Student: The target is a DUF3168 domain-containing protein: MTDLIKYVDKFLKDIFEPYEADVYYQEADKEVIKLPYVVYDSQSDAISRVREDFVFTVHIWGHEADILIRDEASQKIKDYIKDGTLKTQCVPMTIAVDFIGRSDVPVEDQQIRVKEVRFRVRYYDM

The starting nanobody, numbered sequentially, is: DVQLVESGGGVVQPGGSLRLSCVASGYTFSFGYMGWYRQAPGKEREKVAHIYSNGYTKYADSAKGRFTISRDESKNTVYLQMNSLRPEDTAAYYCRAFILKEWKAYWGQGTLVTVSS

Predicted structure:
């Protein structure tokens, strides 16, 4: 796990701790998975010799009964990106963080709701 | 500040019943969920029952069929009705509230339940 992934993992786990949602990188553990839970992943592109952009996609899985909680969780992620919390947690890495967006993801089970949140981390390796 | 105060614990015989109460103060009734947890001596704290803002409830397997969580919004109170109590239900019972606007969870101080003959 790269240093950036470790920082983002802690950032998400801290946000979701009061909600008691387990946070998984790439795939949830099917043997023990319980709603609510969070799965996130990233894709990166080398923009230049010194810049790499990471787009993180976060899926918040929960029961339809707690949709308001997931809406607020998405807002907390946005707020903490905008106020510099993730950037501060990632010191000494040189990064900038941009919120991309959020949406509801359709799933077959009518009792399950999934919220998607996306943000970009621009990493500078200078 | 948000405070949670539990009550209703005590000593009861096996097969008996108790009703725990958790009174919340310092906020309006806009929680994400409230719940009951318990911790027996030498064991980790475990979830017992949760109630969400829309009334949906969840129970641990050990509580299903015997315990009922409910709320009275007018009194900012959540209840745990415990029936058919067993010695293994002996524990300190804690109320937890997740307050949506604060994005924060609060714990009560606990109330002791002892089930013994």
């Amino acid at each position: 796990m790269t240093d950036l992934i470790k920082y983002v993992d802690k950032f998400l786990k801290d946000i979701f701790e009061p909600y008691e949602a387990d946070v998984y990188y790439q795939e949830a553990d099917k043997e023990v998975i319980k709603l609510p839970y969070v799965v996130y992943d990233s894709q990166s592109d080398a923009i230049s010799r010194v810049r790499e952009d990471f787009v993180f996609t976060v899926h918040i899985w929960g029961h339809e009964a707690d949709i308001l909680i997931r809406d607020e969780a998405s807002q907390k992620i946005k707020d903490y990106i905008k106020d510099g919390t993730l950037k501060t947690q990632c010191v000494p890495m040189t990064i900038a963080v941009d919120f991309i967006g959020r949406s509801d993801v359709p799933v077959e089970d009518q009792q399950i709701r999934v919220k998607e949140v996306r943000f970009r981390v621009r990493y500078y390796d200078m | 500040d948000v405070q949670l105060v539990e009550s209703g614990g005590g000593v009861v015989q096996p097969g008996g019943s108790l009703r725990l109460s958790c009174v919340a103060s310092g906020y309006t009734f806009s929680f994400g969920y409230m719940g009951w947890y318990r911790q027996a001596p030498g064991k980790e704290r475990e979830k017992v029952a949760h109630i969400y803002s829309n009334g949906y409830t969840k129970y641990a397997d050990s509580a299903k069929g015997r315990f009922t969580i409910s709320r009275d919004e007018s009194k900012n109170t959540v209840y745990l009705q415990m029936n058919s109590l067993r010695p293994e239900d002996t524990a300190a019972y804690y109320c937890r509230a997740f307050i949506l606007k604060e994005w924060k969870a609060y714990w009560g101080q606990g109330t002791l339940v002892t089930v013994s003959s």

All structures and binding effects here are computed, not measured.

Evaluate replacing the binder's phenylalanine 98 with tryptophan and leucine 100 with tyrosine: is the predicted binding better, worse or equivalent?

Tutor: Far worse. In the starting design, these CDR3 residues cover target Ile69, with Phe98 also reaching Pro18 and Leu100 reaching Leu68 and Glu72. The variant has no reliable pose, so crowding by the larger rings is only a guess.

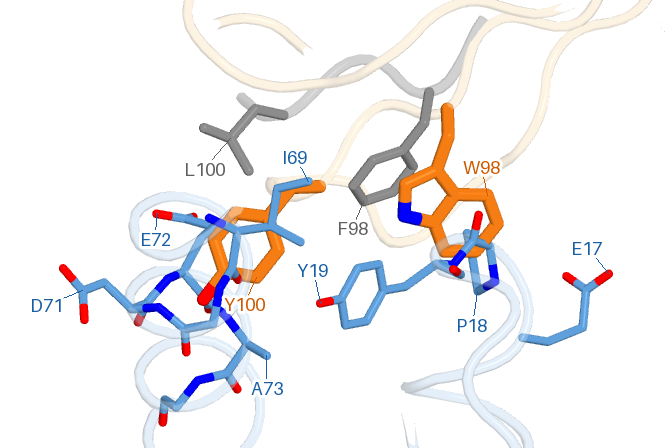
Trp98 and Tyr100 overlaid on the earlier pose near target Pro18, Ile69 and Glu72, with old side chains gray, new ones orange and target residues blue. In every panel, a dashed line is a polar contact in that particular model; the text goes by what most predictions agree on, which may be fewer bonds.

Student: What's the predicted outcome of phenylalanine 29 to glycine with tyrosine 52 to glutamine?

Tutor: An improvement, making this the current lead. In CDR2, Tyr52 rested against target Asp66 and Ile69, whereas Gln52 hydrogen-bonds to Asp66. Binder Lys101 also gains a salt bridge to target Glu72. Position 29, in CDR1, makes no lasting contact either way, but may still contribute through loop shape.

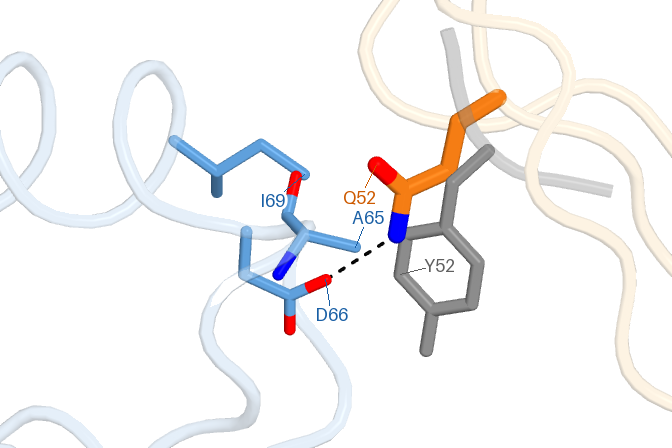
Tyrosine 52 to glutamine, beside target Ala65, Asp66 and Ile69.

Student: With glycine 32 to serine and leucine 100 to tyrosine, is the variant predicted to bind more strongly or more weakly than the current lead?

Tutor: Much more weakly. Gly32 only grazed target Ile69, while Ser32 hydrogen-bonds to Glu72. Tyr100 leaves target Leu68 and Ile69 for Glu72 and Lys76. The binder shifts and loses its Lys101 salt bridge. The new hydrogen bond probably cannot repay the lost hydrophobic contact.

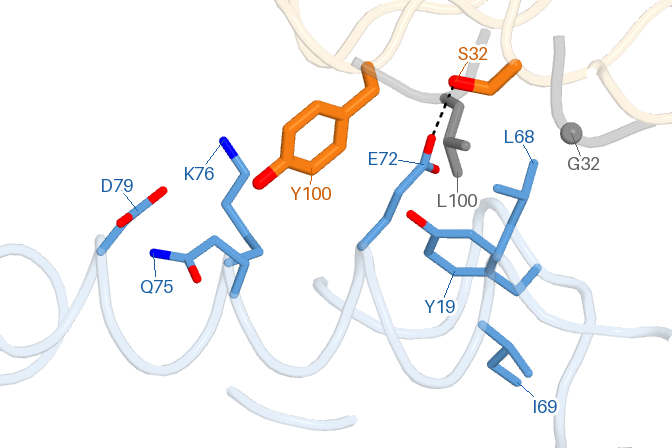
Glycine 32 to serine and leucine 100 to tyrosine, near target Leu68, Ile69, Glu72 and Lys76.

Student: Are glutamine 52 to valine, asparagine 54 to threonine and lysine 58 to tyrosine together favourable for predicted binding?

Tutor: Favourable, and this becomes the current lead. The old CDR2 residues hydrogen-bonded to target Asp66 and the backbones of Ala65 and Leu35, respectively. Now Val52 and Thr54 merely brush the target around Ala65, and Tyr58 has no stable contact. These contacts don't explain the gain.

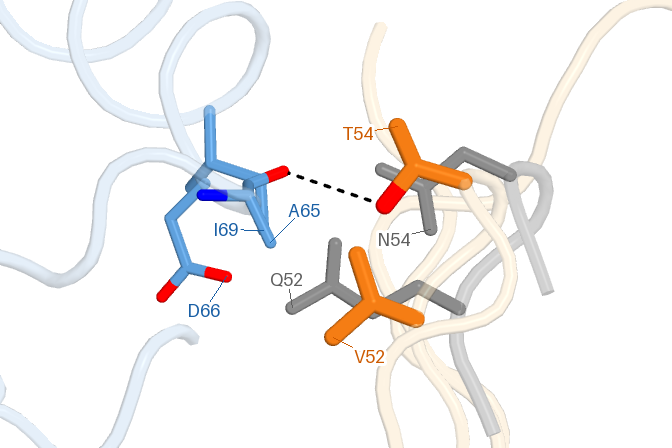
Glutamine 52 to valine and asparagine 54 to threonine, near target Ala65 and Asp66.

Student: After valine 52 to tyrosine and threonine 54 to asparagine, does predicted binding go down?

Tutor: Yes, sharply. The restored residues touch more: Tyr52 lies against target Ile69, and Asn54 hydrogen-bonds to the Ala65 backbone. However, binder Tyr33 loses its bond to target Glu20, and binder Trp103 leaves target Tyr19. The compact pair may let the rest of the interface sit better.

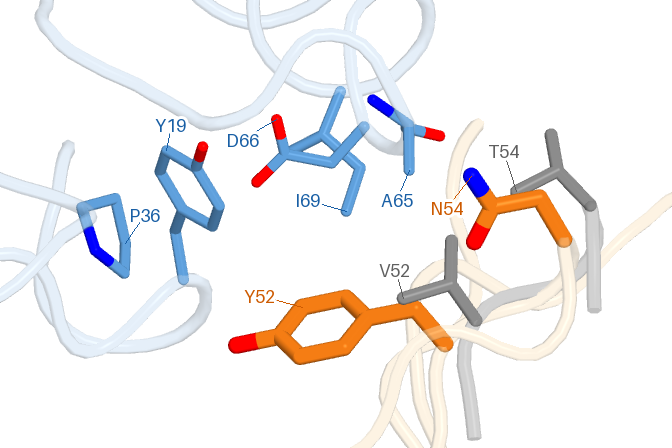
Valine 52 to tyrosine and threonine 54 to asparagine, near target Ala65 and Ile69.

Student: Evaluate valine 52 to histidine, tyrosine 56 to threonine and lysine 104 to methionine: a better, worse or equivalent binder in the predictions?

Tutor: Much worse. His52 reaches target Leu68 and Glu72, Thr56 trades the tyrosine's hold on His63 and Ala65 for Leu68, and Met104 loses a faint touch on Pro18. The binder moves, breaking the salt bridges from its framework Lys47 and CDR3 Arg96 to target Glu20, a plausible cause of the drop.

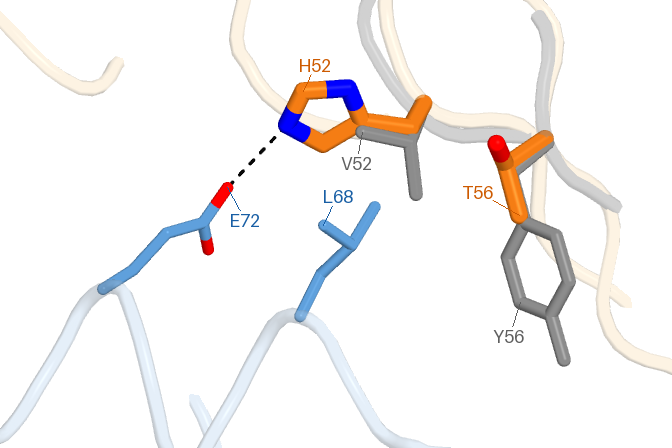
Valine 52 to histidine and tyrosine 56 to threonine near target Leu68 and Glu72, with the old binder overlaid on the new pose.

Student: What do the predictions give for valine 52 to isoleucine, arginine 96 to tyrosine and leucine 100 to tyrosine?

Tutor: A large reduction, with no dependable pose. Arg96 paired with target Glu20 and hydrogen-bonded to the Pro18 backbone. Tyrosine cannot supply that positive charge, though the other replacements may share the blame.

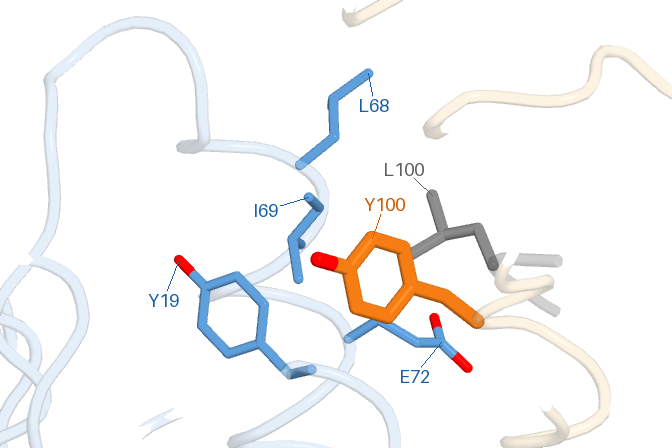
Leucine 100 to tyrosine, overlaid on the earlier pose near target Leu68, Ile69 and Glu72.

Student: Do glycine 32 to alanine, tyrosine 33 to asparagine and arginine 96 to lysine give a stronger or weaker predicted binder?

Tutor: Far weaker. Lys96 keeps arginine's contacts, and Ala32 settles against target Ile69. But Asn33 only skims Ile69, losing tyrosine's hydrogen bonds to target Glu20 and the Tyr19 backbone. That suggests reach matters at position 33, although this variant doesn't isolate it.

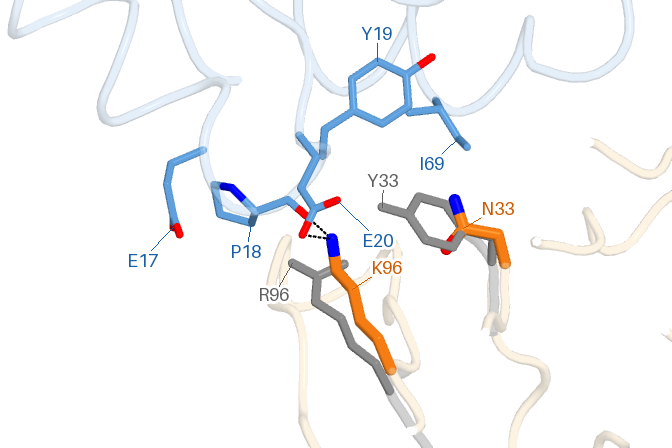
Tyrosine 33 to asparagine and arginine 96 to lysine, near target Pro18, Tyr19 and Glu20.

Student: Is the combination of phenylalanine 31 to tyrosine, phenylalanine 98 to leucine and isoleucine 99 to alanine predicted to be favourable or unfavourable?

Tutor: Favourable, so it is now the current lead. Positions 31 and 99 make no sustained contact before or after. Leu98 keeps target Ile69 but gives up Pro18 and Tyr19. Binder Tyr33 exchanges its bond to target Glu20 for one to the Pro18 backbone and leans on Ile69, while binder Tyr58 bonds to target Asp66. The smaller leucine may let its neighbours settle.

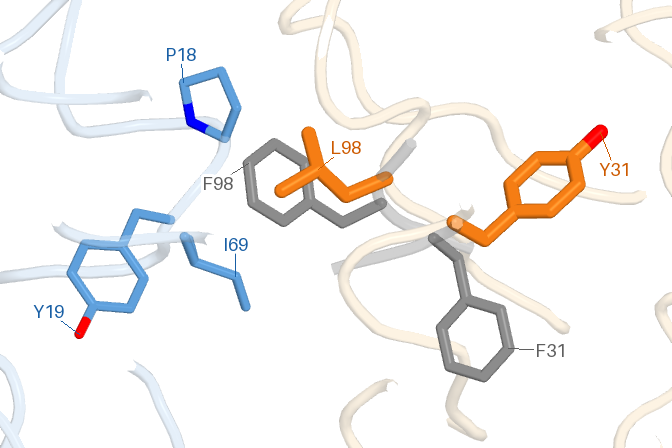
Phenylalanine 31 to tyrosine and phenylalanine 98 to leucine, with target Pro18, Tyr19 and Ile69.

Student: Does modelled binding fall after tyrosine 56 to threonine and arginine 96 to leucine?

Tutor: Yes, steeply, and no credible pose emerges. Leucine cannot form Arg96's salt bridges, now to target Glu17 and Glu20, and threonine offers less surface than the ring that covered target His63 and Ala65.

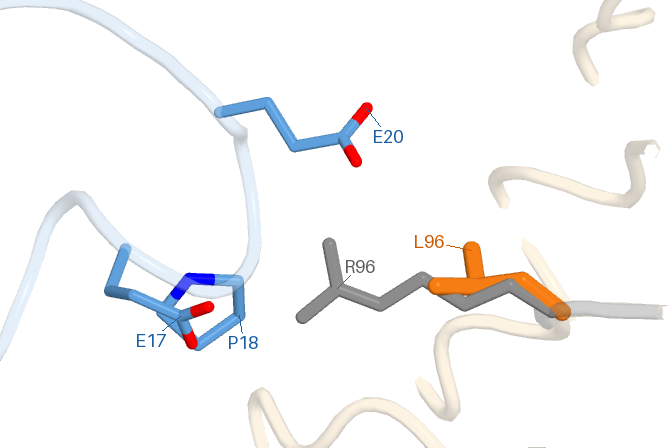
Arginine 96 to leucine, overlaid on the earlier pose near target Glu17, Pro18 and Glu20.

Student: Evaluate glycine 32 to tryptophan with tyrosine 33 to proline: better, worse or equivalent predicted binding?

Tutor: Far worse. Trp32 adds contact with target Leu68 and Ile69, but Pro33 loses the bond to Pro18 and scarcely reaches Ile69. Binder Leu98 also loses Ile69. Bulk next to a rigid proline may distort CDR1.

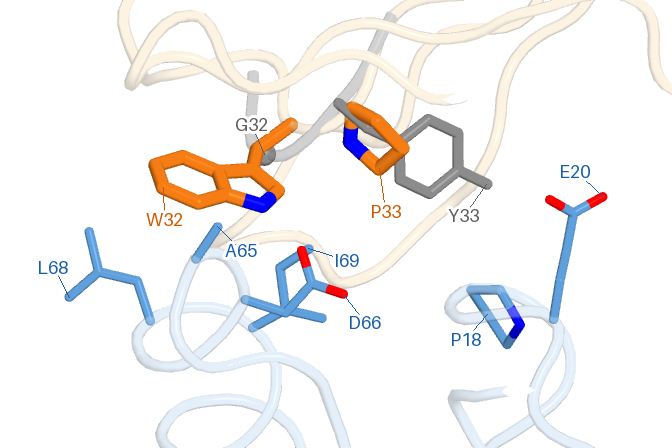
Glycine 32 to tryptophan and tyrosine 33 to proline, near target Pro18, Leu68 and Ile69.

Student: What's the computed outcome of tyrosines 56 and 58 to asparagine, plus leucine 100 to isoleucine?

Tutor: A large reduction. Asn56 keeps target Ala65 but loses His63, Asn58 lacks the bond to Asp66, and Ile100 keeps Ile69 and Glu72 but loses Leu68. Shorter or differently branched side chains apparently cover this surface less well.

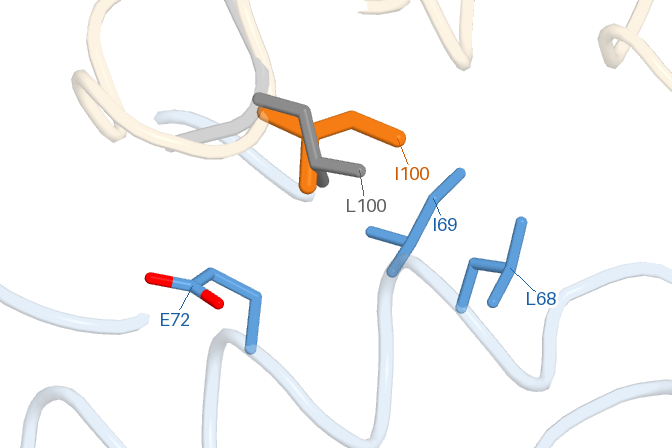
Leucine 100 to isoleucine, beside target Leu68, Ile69 and Glu72.

Student: Is the variant with tyrosine 33 to leucine, tyrosine 56 to aspartate and leucine 98 to alanine predicted to be stronger or weaker?

Tutor: Much weaker, with no trustworthy pose. Leu33 lacks the hydroxyl to bond with target Pro18, Ala98 offers Ile69 little surface, and Asp56 puts negative charge near target Asp66. Any of these could contribute.

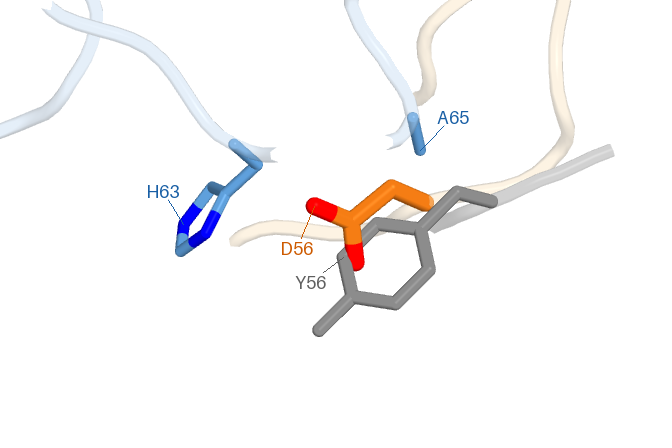
Tyrosine 56 to aspartate, with target His63 and Ala65.

Student: Do the predictions favour glycine 32 to alanine, valine 52 to tyrosine and leucine 98 to phenylalanine?

Tutor: No, the combination is strongly unfavourable. Ala32, Tyr52 and Phe98 all press on target Ile69, with Tyr52 moving from Ala65 to Asp66 and Phe98 regaining Pro18. Binder Tyr58 loses its bond to target Asp66, and binder Arg96 its bridge to target Glu17. Crowding around Ile69 is a reasonable inference.

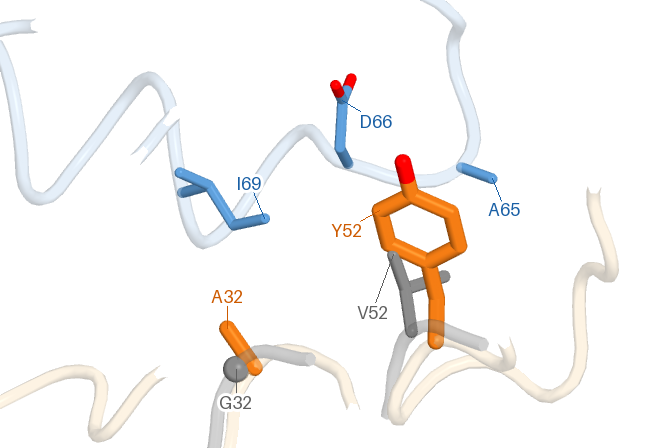
Glycine 32 to alanine and valine 52 to tyrosine, near target Ala65, Asp66 and Ile69.

Student: After tyrosine 58 to glutamate, arginine 96 to tyrosine and leucine 100 to tyrosine, does predicted binding drop?

Tutor: Yes, greatly, and the pose is unresolved. Glu58 might repel target Asp66, tyrosine's former partner. Tyr96 removes the charge facing target Glu17 and Glu20, and Tyr100 may fit Leu68 and Ile69 poorly.

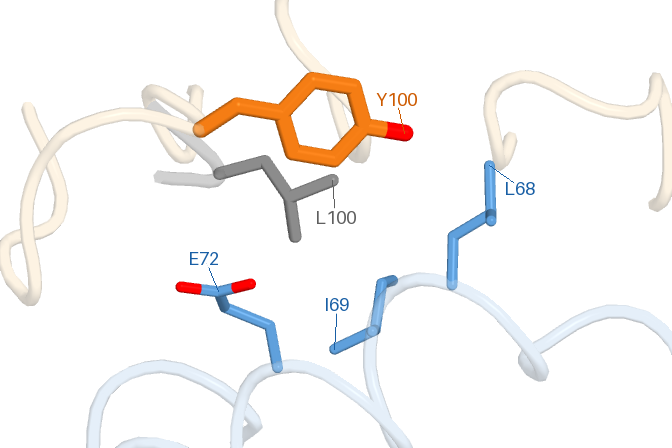
Leucine 100 to tyrosine, overlaid on the earlier pose beside target Leu68, Ile69 and Glu72.

Student: Which design comes out best overall?

Tutor: The current lead, carrying Gly29, Tyr31, Val52, Thr54, Tyr58, Leu98 and Ala99. It has a confidently modelled interface and is predicted to bind far better than the start: DVQLVESGGGVVQPGGSLRLSCVASGYTGSYGYMGWYRQAPGKEREKVAHIVSTGYTYYADSAKGRFTISRDESKNTVYLQMNSLRPEDTAAYYCRALALKEWKAYWGQGTLVTVSS

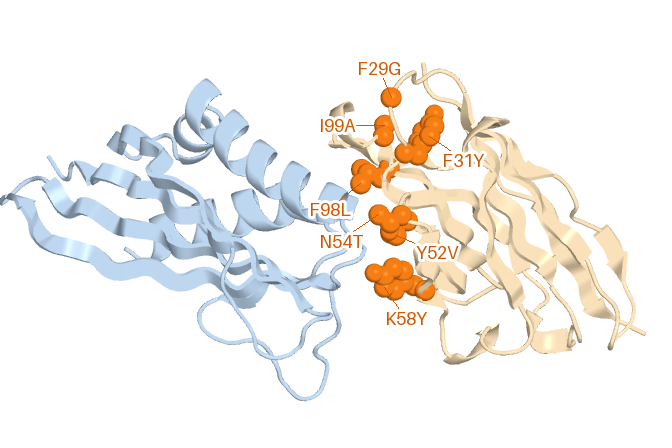
The final complex, with the target pale blue, the binder pale orange and side chains differing from the start as orange spheres.

Student: What does this target want from a binder?

Tutor: The predictions favour positive charge facing its glutamates: binder Arg96 for Glu17 and Glu20, Lys47 for Glu20, and Lys101 for Glu72. Binder Tyr37 also hydrogen-bonds to Glu20.

Around target Ile69, they favour binder Leu98, Leu100, Tyr33 and Trp103. The tryptophan, never replaced, spreads from target Pro18 to Lys76. In CDR2, compact Val52 and Thr54 suit target Ala65, while Tyr56 covers His63 and Tyr58 bonds to Asp66.

The predictions discourage enlarging Gly32, returning a ring to position 52, putting tyrosine at 100, and replacing Tyr33, Tyr56 or Arg96. Since every variant combines replacements, these are patterns rather than isolated effects, but they favour a snug, charge-matched fit over added bulk.